The target was a Toprim domain-containing protein from a Hadesarchaea archaeon, possibly a single domain of it: MPKVREEGALGRRTIEGLDAELIEEAREALTEVEEYAAEGVPILVEGKKDREALERLSIRGTILELSRGGRMLNLLESLKYKRVLILTDFDTKGRELASFCCKHLVKLGVEPILEPYQKLRKLRKKFKEVESLVKLRTLLERIEWRGQKTTSWKGVQ

The starting binder was a nanobody (VHH): QVQLQESGGGLVQAGDSLRLSCTTSGSIFRPGTMGWFRQAPGEEREFGASISYLGRTEYADSVKGRFTISRDNAKNTVYLQMNSLKAEDTAVYYCAASRGFGGLREGEPDYWGQGTQVTVSS

Folding the sequences together gives this model.
């Protein structure tokens, strides 16, 4: 039987087919989301599955589901927060929704926080929804175990 | 597992400034809150300053206004700028980190550095 070589990506800084630098940015973004939540900054997500995913990630705080239809503006106008973290899905629809929320929050004098969203969105080919961040956390945990035995991950600092 | 490496300690005169650095190393998740404790000879280790991942700071009263903590998350480094140093600031300074985002004053840090000596002469 012929042997198959599996060395094609070994010289690049990739992990499970993903750019290692983007994975590090995603780790940073999850850390930022966790602290924003701990500080009491509410997180806007699209729906119940997204809220449940964040809860499974042990992100403790206020998670608000964006309603469909006309109730979304009522939600945004009712917010009594100085800052809001926007975490819609990472696909085209989610990006458009994030832009819409950002524009309205600014008009209402509420600071929209988008940096964690923008970092996570760079991995949208594999993680298209907030719900899939549970899988991303699992990937990051595997990298931590492997990284204790390899130097390729350490060079980014 | 987070490993912490301090640098920047030394011998200075009262009134001088000193800047301590602490860098995380190893293939690990980034720590949440980082900070500095200090231990003078014959004394208990005491909280000095901490900074959360997003940059929220906390200081012990004895150093407030003279010390400034900051961090560079891209470099996994926390800094302690110590101005207007006094003889009573003489201590071993320990970098500390937590996996969580709460302050370091009330809980035990998850990780400690080896310590760096700061000596302030009159």
């Amino acid at each position: 039987m012929p042997k198959v070589r599996e060395e094609g990506a070994l010289g690049r800084r990739t992990i499970e087919g993903l750019d290692a630098e983007l994975i590090e940015e995603a780790r940073e973004a999850l850390t930022e989301v966790e602290e924003y939540a701990a500080e009491g900054v509410p997180i806007l997500v699209e729906g119940k599955k997204d809220r449940e995913a964040l809860e499974r990630l042990s992100i403790r705080g206020t998670i608000l589901e964006l309603s469909r239809g006309g109730r979304m503006l009522n939600l945004l106008e009712s917010l009594k927060y100085k800052r809001v973290l926007i975490l819609t899905d990472f696909d085209t629809k989610g990006r458009e929704l994030a832009s819409f929320c950002c524009k309205h929050l600014v008009k209402l004098g509420v600071e929209p926080i988008l940096e964690p969203y923008q970092k996570l969105r760079k991995l949208r080919k594999k993680f298209k929804e907030v719900e899939s961040l549970v899988k991303l956390r699992t990937l990051l945990e595997r990298i931590e175990w492997r990284g204790q035995k390899t130097t390729s991950w350490k060079g980014v600092q | 597992q987070v490993q912490l490496q301090e640098s920047g300690g030394g011998l200075v005169q009262a009134g001088d400034s000193l800047r301590l650095s602490c860098t995380t190393s190893g293939s690990i998740f980034r720590p949440g809150t980082m900070g500095w404790f200090r231990q003078a000879p014959g004394e208990e280790r005491e909280f000095g300053a901490s900074i959360s991942y997003l940059g929220r700071t906390e200081y012990a009263d004895s150093v407030k206004g003279r010390f400034t903590i900051s961090r560079d998350n891209a470099k996994n480094t926390v800094y302690l700028q110590m101005n207007s140093l006094k003889a009573e600031d003489t201590a071993v300074y320990y970098c500390a980190a937590s996996r969580g985002f709460g302050g370091l004053r009330e809980g035990e840090p998850d990780y400690w550095g080896q310590g760096t000596q700061v000596t302030v002469s009159s």

The site was a helical, glutamate-rich surface of the target. The binder's Arg30 (CDR1) formed a salt bridge with Glu24. In CDR2, Ser52, Tyr53 and Leu54 hydrogen-bonded to the target's Glu35, with Tyr53 resting against Thr31 and Glu32, and Leu54 against Glu32, Glu35 and Tyr36. Phe101 (CDR3) covered the target's Thr31, Glu34 and Glu35.

Nothing was measured in the lab: every structure and outcome came from a computational prediction. Residues are numbered sequentially along each chain, not by an antibody scheme. All substitutions were in the binder, and each round modified the incumbent, the best design so far.

## Round 1: R56G, L104F

With R56G in CDR2 and L104F in CDR3, the design ranked far worse. Arg56 had only grazed the target's Glu39, and Leu104 had no stable contact. The variant could not be placed reliably on the target. Losing a positive charge near an acidic surface may have mattered, but such sparse contacts explained little.

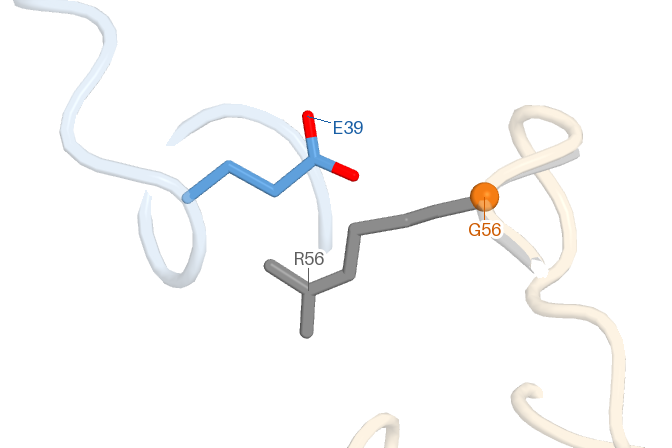
R56G near the target's Glu39, overlaid on the earlier pose, with the old side chain gray, the new one orange and target residues blue. Here and below, any dashes link polar atoms that lie close in one sampled model; some don't hold up in repeat predictions, and the text doesn't count them.

## Round 2: G26Q, S27D, F101Y

Combining G26Q and S27D in CDR1 with F101Y in CDR3 sharply reduced predicted binding. Gly26 had no regular partner, Ser27 had brushed the target's Glu144 and Gln148, and Phe101 had lain against the site's helix. No convincing pose emerged. An aspartate near Glu144 could have been repelled, though no substitution was tested alone.

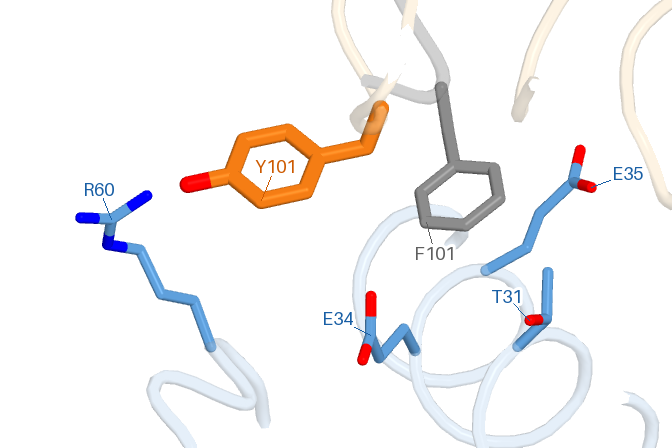
F101Y overlaid on the earlier pose, with the target's Thr31, Glu34, Glu35 and Arg60.

## Round 3: R30Y, S52D

R30Y in CDR1 and S52D in CDR2 came out far behind in the prediction. Tyrosine could not reproduce Arg30's salt bridge with the target's Glu24, and aspartate put a negative charge where Ser52 had hydrogen-bonded to Glu35. Either could explain why the model found no dependable pose.

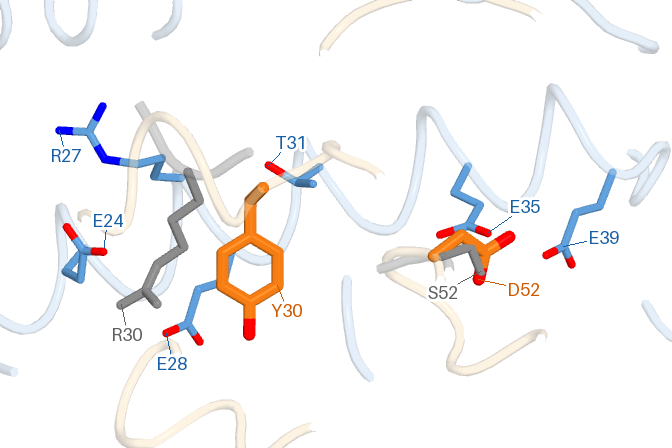
R30Y and S52D overlaid on the earlier pose, with target residues including Glu24, Glu28 and Glu35.

## Round 4: Y53K, F101Y

Y53K in CDR2 and F101Y in CDR3 greatly improved the modelled interface, and this design became the incumbent. The nanobody adopted a different pose. Tyr53 had contacted the target's Thr31, Glu32 and Glu35, whereas Lys53 lay along Glu28 and Glu32 and formed a salt bridge with Glu28. Tyr101 kept the phenylalanine's contacts with Glu34 and Glu35 but exchanged Thr31 for Ala38.

A long, positive side chain plausibly suited these glutamates. Still, the gain belonged to the pair, since F101Y had previously appeared only with other substitutions.

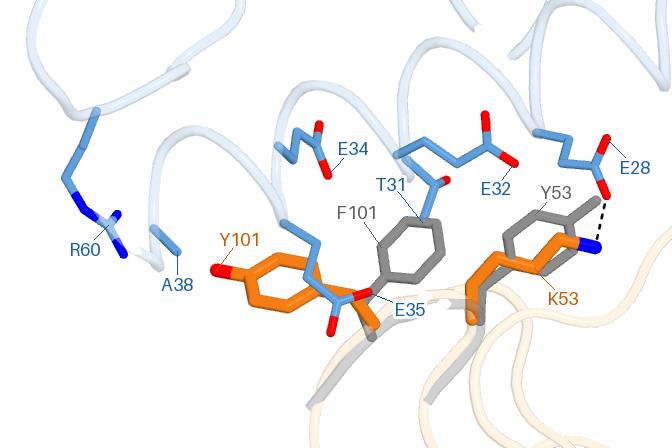
Y53K and F101Y, with the old binder overlaid on the new pose, near target residues including Glu28, Glu32, Glu35 and Ala38.

## Round 5: G102R, E108Q

After G102R and E108Q, both in CDR3, the design was expected to be a stronger binder, and both were carried forward. Neither position held a steady contact before or after, so direct interactions did not explain the gain. Both made the binder more positive, which may have favored an acidic site from a distance.

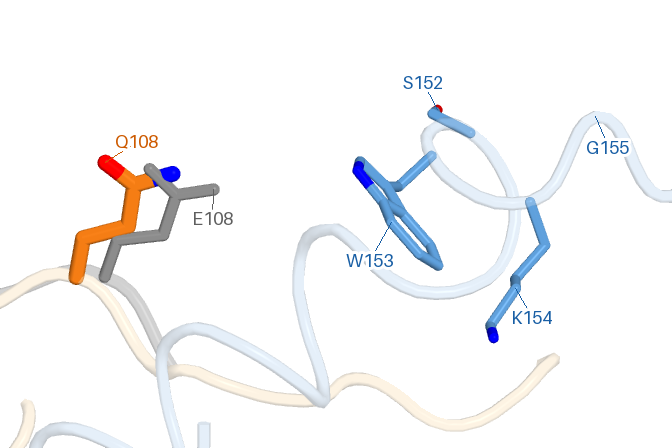
E108Q with the target's Ser152, Trp153, Lys154 and Gly155.

## Round 6: T33A, S52R

T33A in CDR1 together with S52R in CDR2 ranked far below the incumbent. Position 33 had no lasting contact as either residue. Ser52's hydrogen bond to the target's Glu35 gave way to Arg52 leaning on that glutamate without a salt bridge, while the binder's Lys53 gained a backbone hydrogen bond with it. These modest changes did not account for so large a drop.

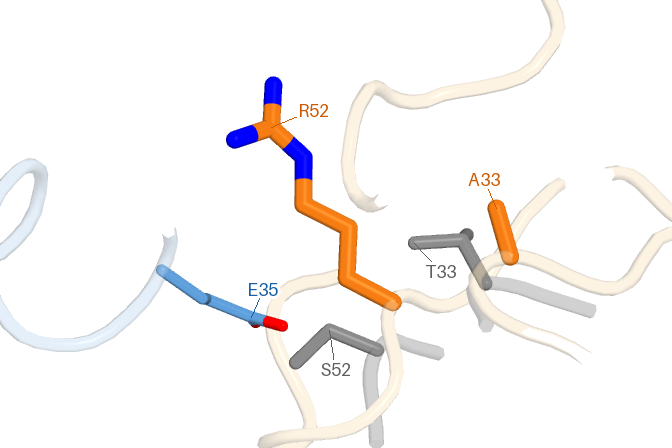
S52R and T33A with the target's Glu35.

## Round 7: R56Y, G100N

The modelled interface deteriorated greatly with R56Y in CDR2 and G100N in CDR3. In the incumbent, Arg56 formed a salt bridge with the target's Glu39. Tyr56 lay against Glu35 and Glu39 but had no charge to pair with them. Asn100, like the glycine, only skimmed the target's Thr31. The pose shifted, and the binder's Lys53 no longer rested on Glu32. The lost salt bridge was a likely contributor.

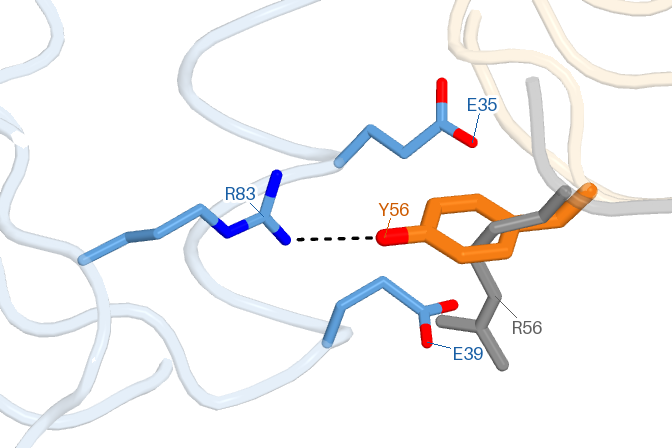
R56Y with the target's Glu35, Glu39 and Arg83.

## Round 8: F29W, R30Y

F29W and R30Y, neighbors in CDR1, left predicted binding greatly reduced. Phe29 had made only glancing contact with the target's Glu24 and Arg27. Arg30, however, had salt bridges with Glu25 and Glu28 and backbone hydrogen bonds with Glu24 and Arg27, despite lying near the like-charged Lys119. The variant had no reliable pose. As in round 3, a neutral ring was probably a poor replacement for arginine here, though the bulkier tryptophan could also have interfered.

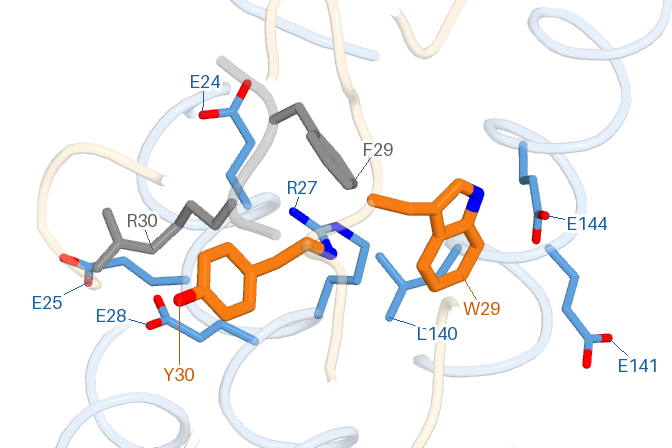
R30Y and F29W with target residues including Glu24, Glu25, Arg27 and Glu28.

## Round 9: S52Y, L54R, R99S

S52Y and L54R in CDR2, plus R99S in CDR3, gave a design expected to be a much weaker binder. Ser52 had hydrogen-bonded to the target's Glu35, and Leu54 had nestled against Glu35 and Tyr36. Arg99 had a salt bridge with Glu144 and a backbone hydrogen bond with Arg27. The model could not settle on a pose. Serine was too short and uncharged to replace that salt bridge, but all three substitutions altered contacting residues, so the cause remained open.

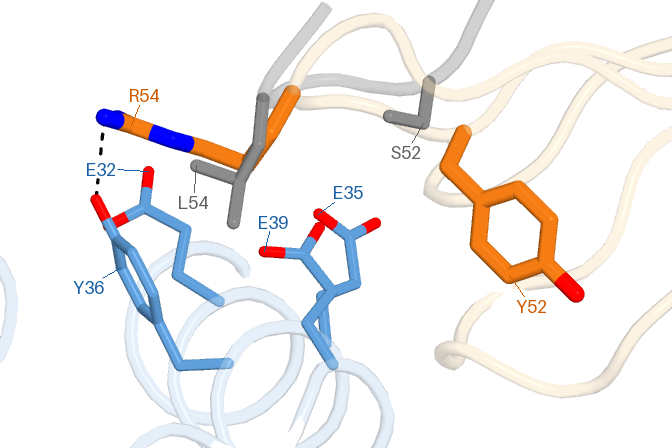
L54R and S52Y with the target's Glu32, Glu35, Tyr36 and Glu39.

## Round 10: I28M, R30S

The CDR1 pair I28M and R30S finished far behind in the prediction. Ile28 had fitted against the target's Ala20, Glu21 and Glu24, and Arg30 had paired with Glu25 and Glu28. No trustworthy pose remained. Methionine kept hydrophobic character but lost the branched shape, while serine gave up both reach and charge, probably the greater loss.

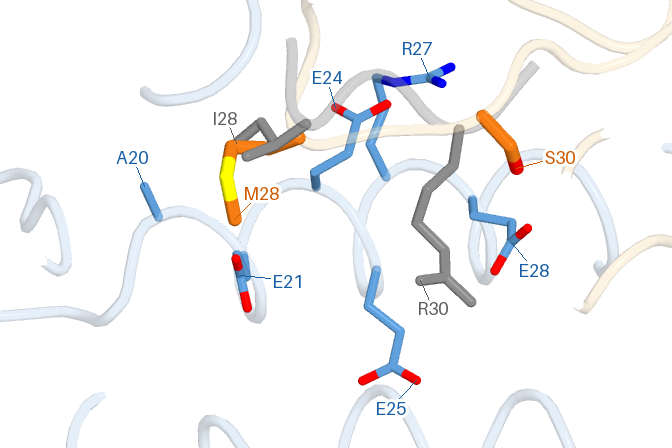
R30S and I28M overlaid on the earlier pose, with target residues including Ala20, Glu21, Glu25 and Glu28.

## Round 11: T33A, S52R, L104F

With T33A in CDR1, S52R in CDR2 and L104F in CDR3, the design ranked better and replaced the incumbent. Arg52 again rested on the target's Glu35 in place of the serine's hydrogen bond. Positions 33 and 104 had no consistent contact before or after.

Only L104F distinguished this design from that of round 6, so it made the difference in this background, although it had accompanied a large loss in round 1. The contacts did not show why. The aromatic ring may have influenced how CDR3 folded.

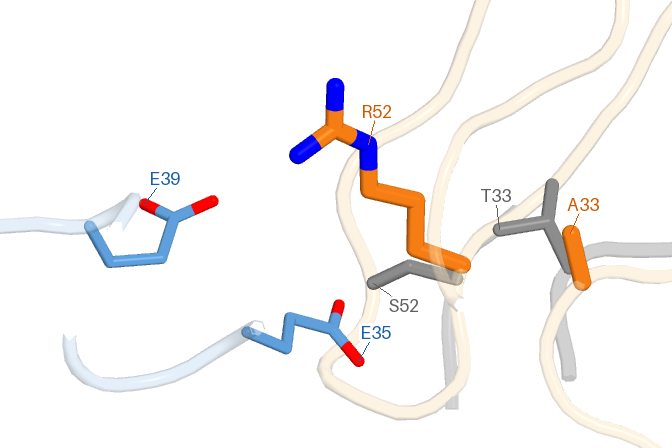
S52R and T33A with the target's Glu35 and Glu39.

## Round 12: R30W, R99G, G100L

Predicted binding fell steeply with R30W in CDR1 and R99G and G100L in CDR3. Arg30 had paired with the target's Glu25 and Glu28, Arg99 had paired with Glu144, and Gly100 had lightly touched Thr31. The variant could not be positioned with confidence. Neither tryptophan nor glycine could form those salt bridges, and leucine may also have restricted the loop.

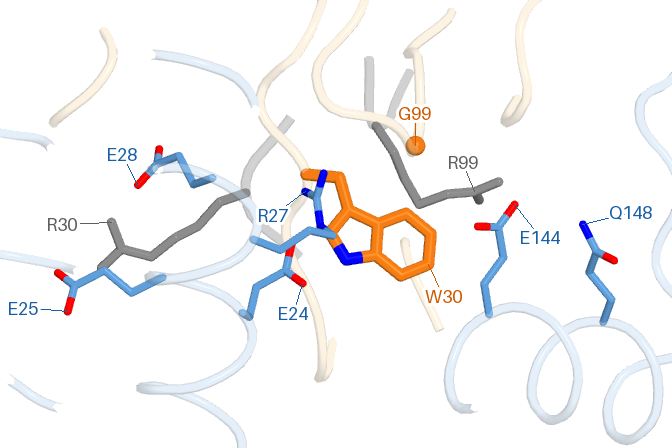
R30W and R99G overlaid on the earlier pose, with target residues including Glu25, Glu28 and Glu144.

## Round 13: K53R, L54F

The CDR2 substitutions K53R and L54F ranked far worse. Lys53 had salt bridges with the target's Glu28 and Glu32, close to the like-charged Lys119. Leu54 had sat against Glu35 and Tyr36, with a backbone hydrogen bond to Glu35. No credible pose was found, even though charge and hydrophobic character were preserved. One or both of the larger side chains may have fitted poorly.

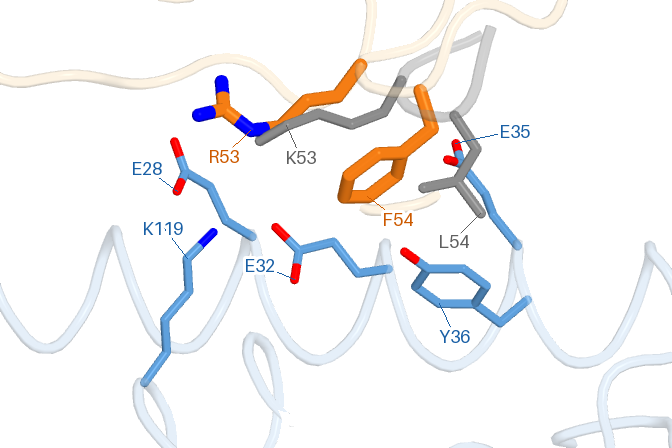
K53R and L54F with the target's Glu28, Glu32, Glu35, Tyr36 and Lys119.

## Round 14: I28N, L54K

I28N in CDR1 and L54K in CDR2 made the modelled interface deteriorate severely. Ile28 had covered the target's Ala20, Glu21 and Glu24, and Leu54 had lain beside Glu35 and Tyr36. Both hydrophobic side chains became polar, and the pose was left uncertain. As in round 9, a positive residue at 54 brought no rescue, suggesting that fit mattered more than charge there.

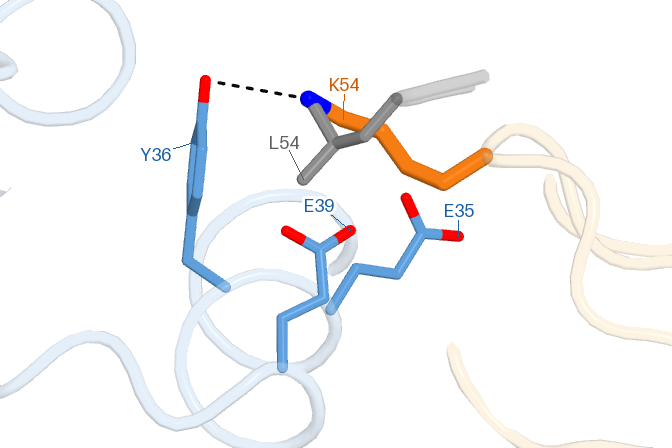
L54K with the target's Glu35, Tyr36 and Glu39.

## Round 15: I28T, Q108E

I28T in CDR1 and the reversion Q108E in CDR3 came out far behind in the prediction. The smaller Thr28 kept contact with the target's Glu24 but lost Ala20 and Glu21. Position 108 still had no steady partner.

The binder's Arg30 gained a salt bridge with Glu21 and moved away from Lys119, but lost its backbone hydrogen bonds with Glu24 and Arg27. Its Arg99 gained a salt bridge with Glu24 while approaching the positive Arg27. The new ion pairs apparently did not offset the poorer packing, the restored negative charge, or both.

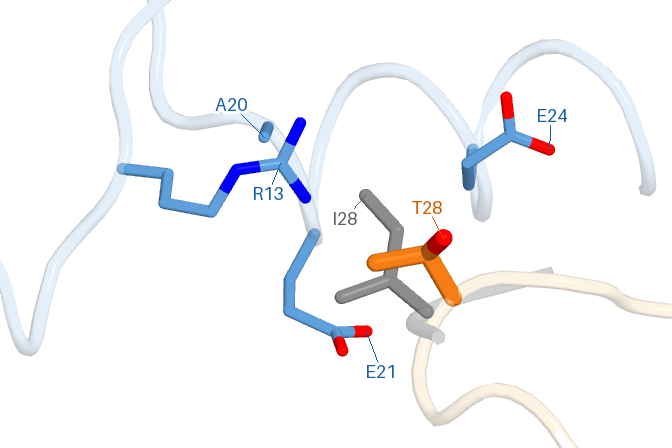
I28T with the target's Arg13, Ala20, Glu21 and Glu24.

## Final design

The best design overall came from round 11: QVQLQESGGGLVQAGDSLRLSCTTSGSIFRPGAMGWFRQAPGEEREFGASIRKLGRTEYADSVKGRFTISRDNAKNTVYLQMNSLKAEDTAVYYCAASRGYRGFREGQPDYWGQGTQVTVSS

It carried T33A, S52R, Y53K, F101Y, G102R, L104F and E108Q. It ranked far better than the start, and its interface was predicted with confidence.

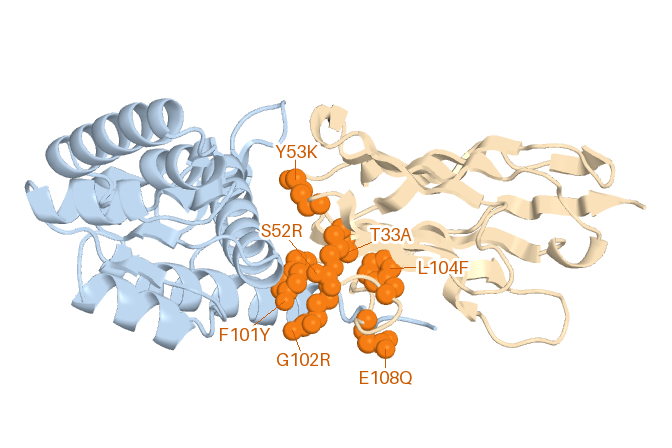
The whole final complex, with the target pale blue, the binder pale orange and side chains that differ from the start as orange spheres.

## What the target favored

The predictions favored long, positive side chains facing the target's glutamates: the binder's Arg30 with Glu25 and Glu28, Lys53 with Glu28 and Glu32, Arg56 with Glu39, and Arg99 with Glu144. They also favored branched hydrophobic residues, with Ile28 against the target's Ala20, Glu21 and Glu24, and Leu54 against Glu35 and Tyr36. The aromatic Tyr101 covered Glu34, Glu35 and Ala38. Arg52, resting on Glu35, came out ahead only alongside Ala33 and Phe104. Away from direct contact, a more positive CDR3 appeared helpful.

The predictions argued against neutral replacements at binder positions 30, 56 and 99, against added acidic residues, and against replacing Ile28 or Leu54, even with a positive residue at 54. Keeping the charge at 53 was no guarantee either. Because substitutions were always made in groups, these preferences remained inferences.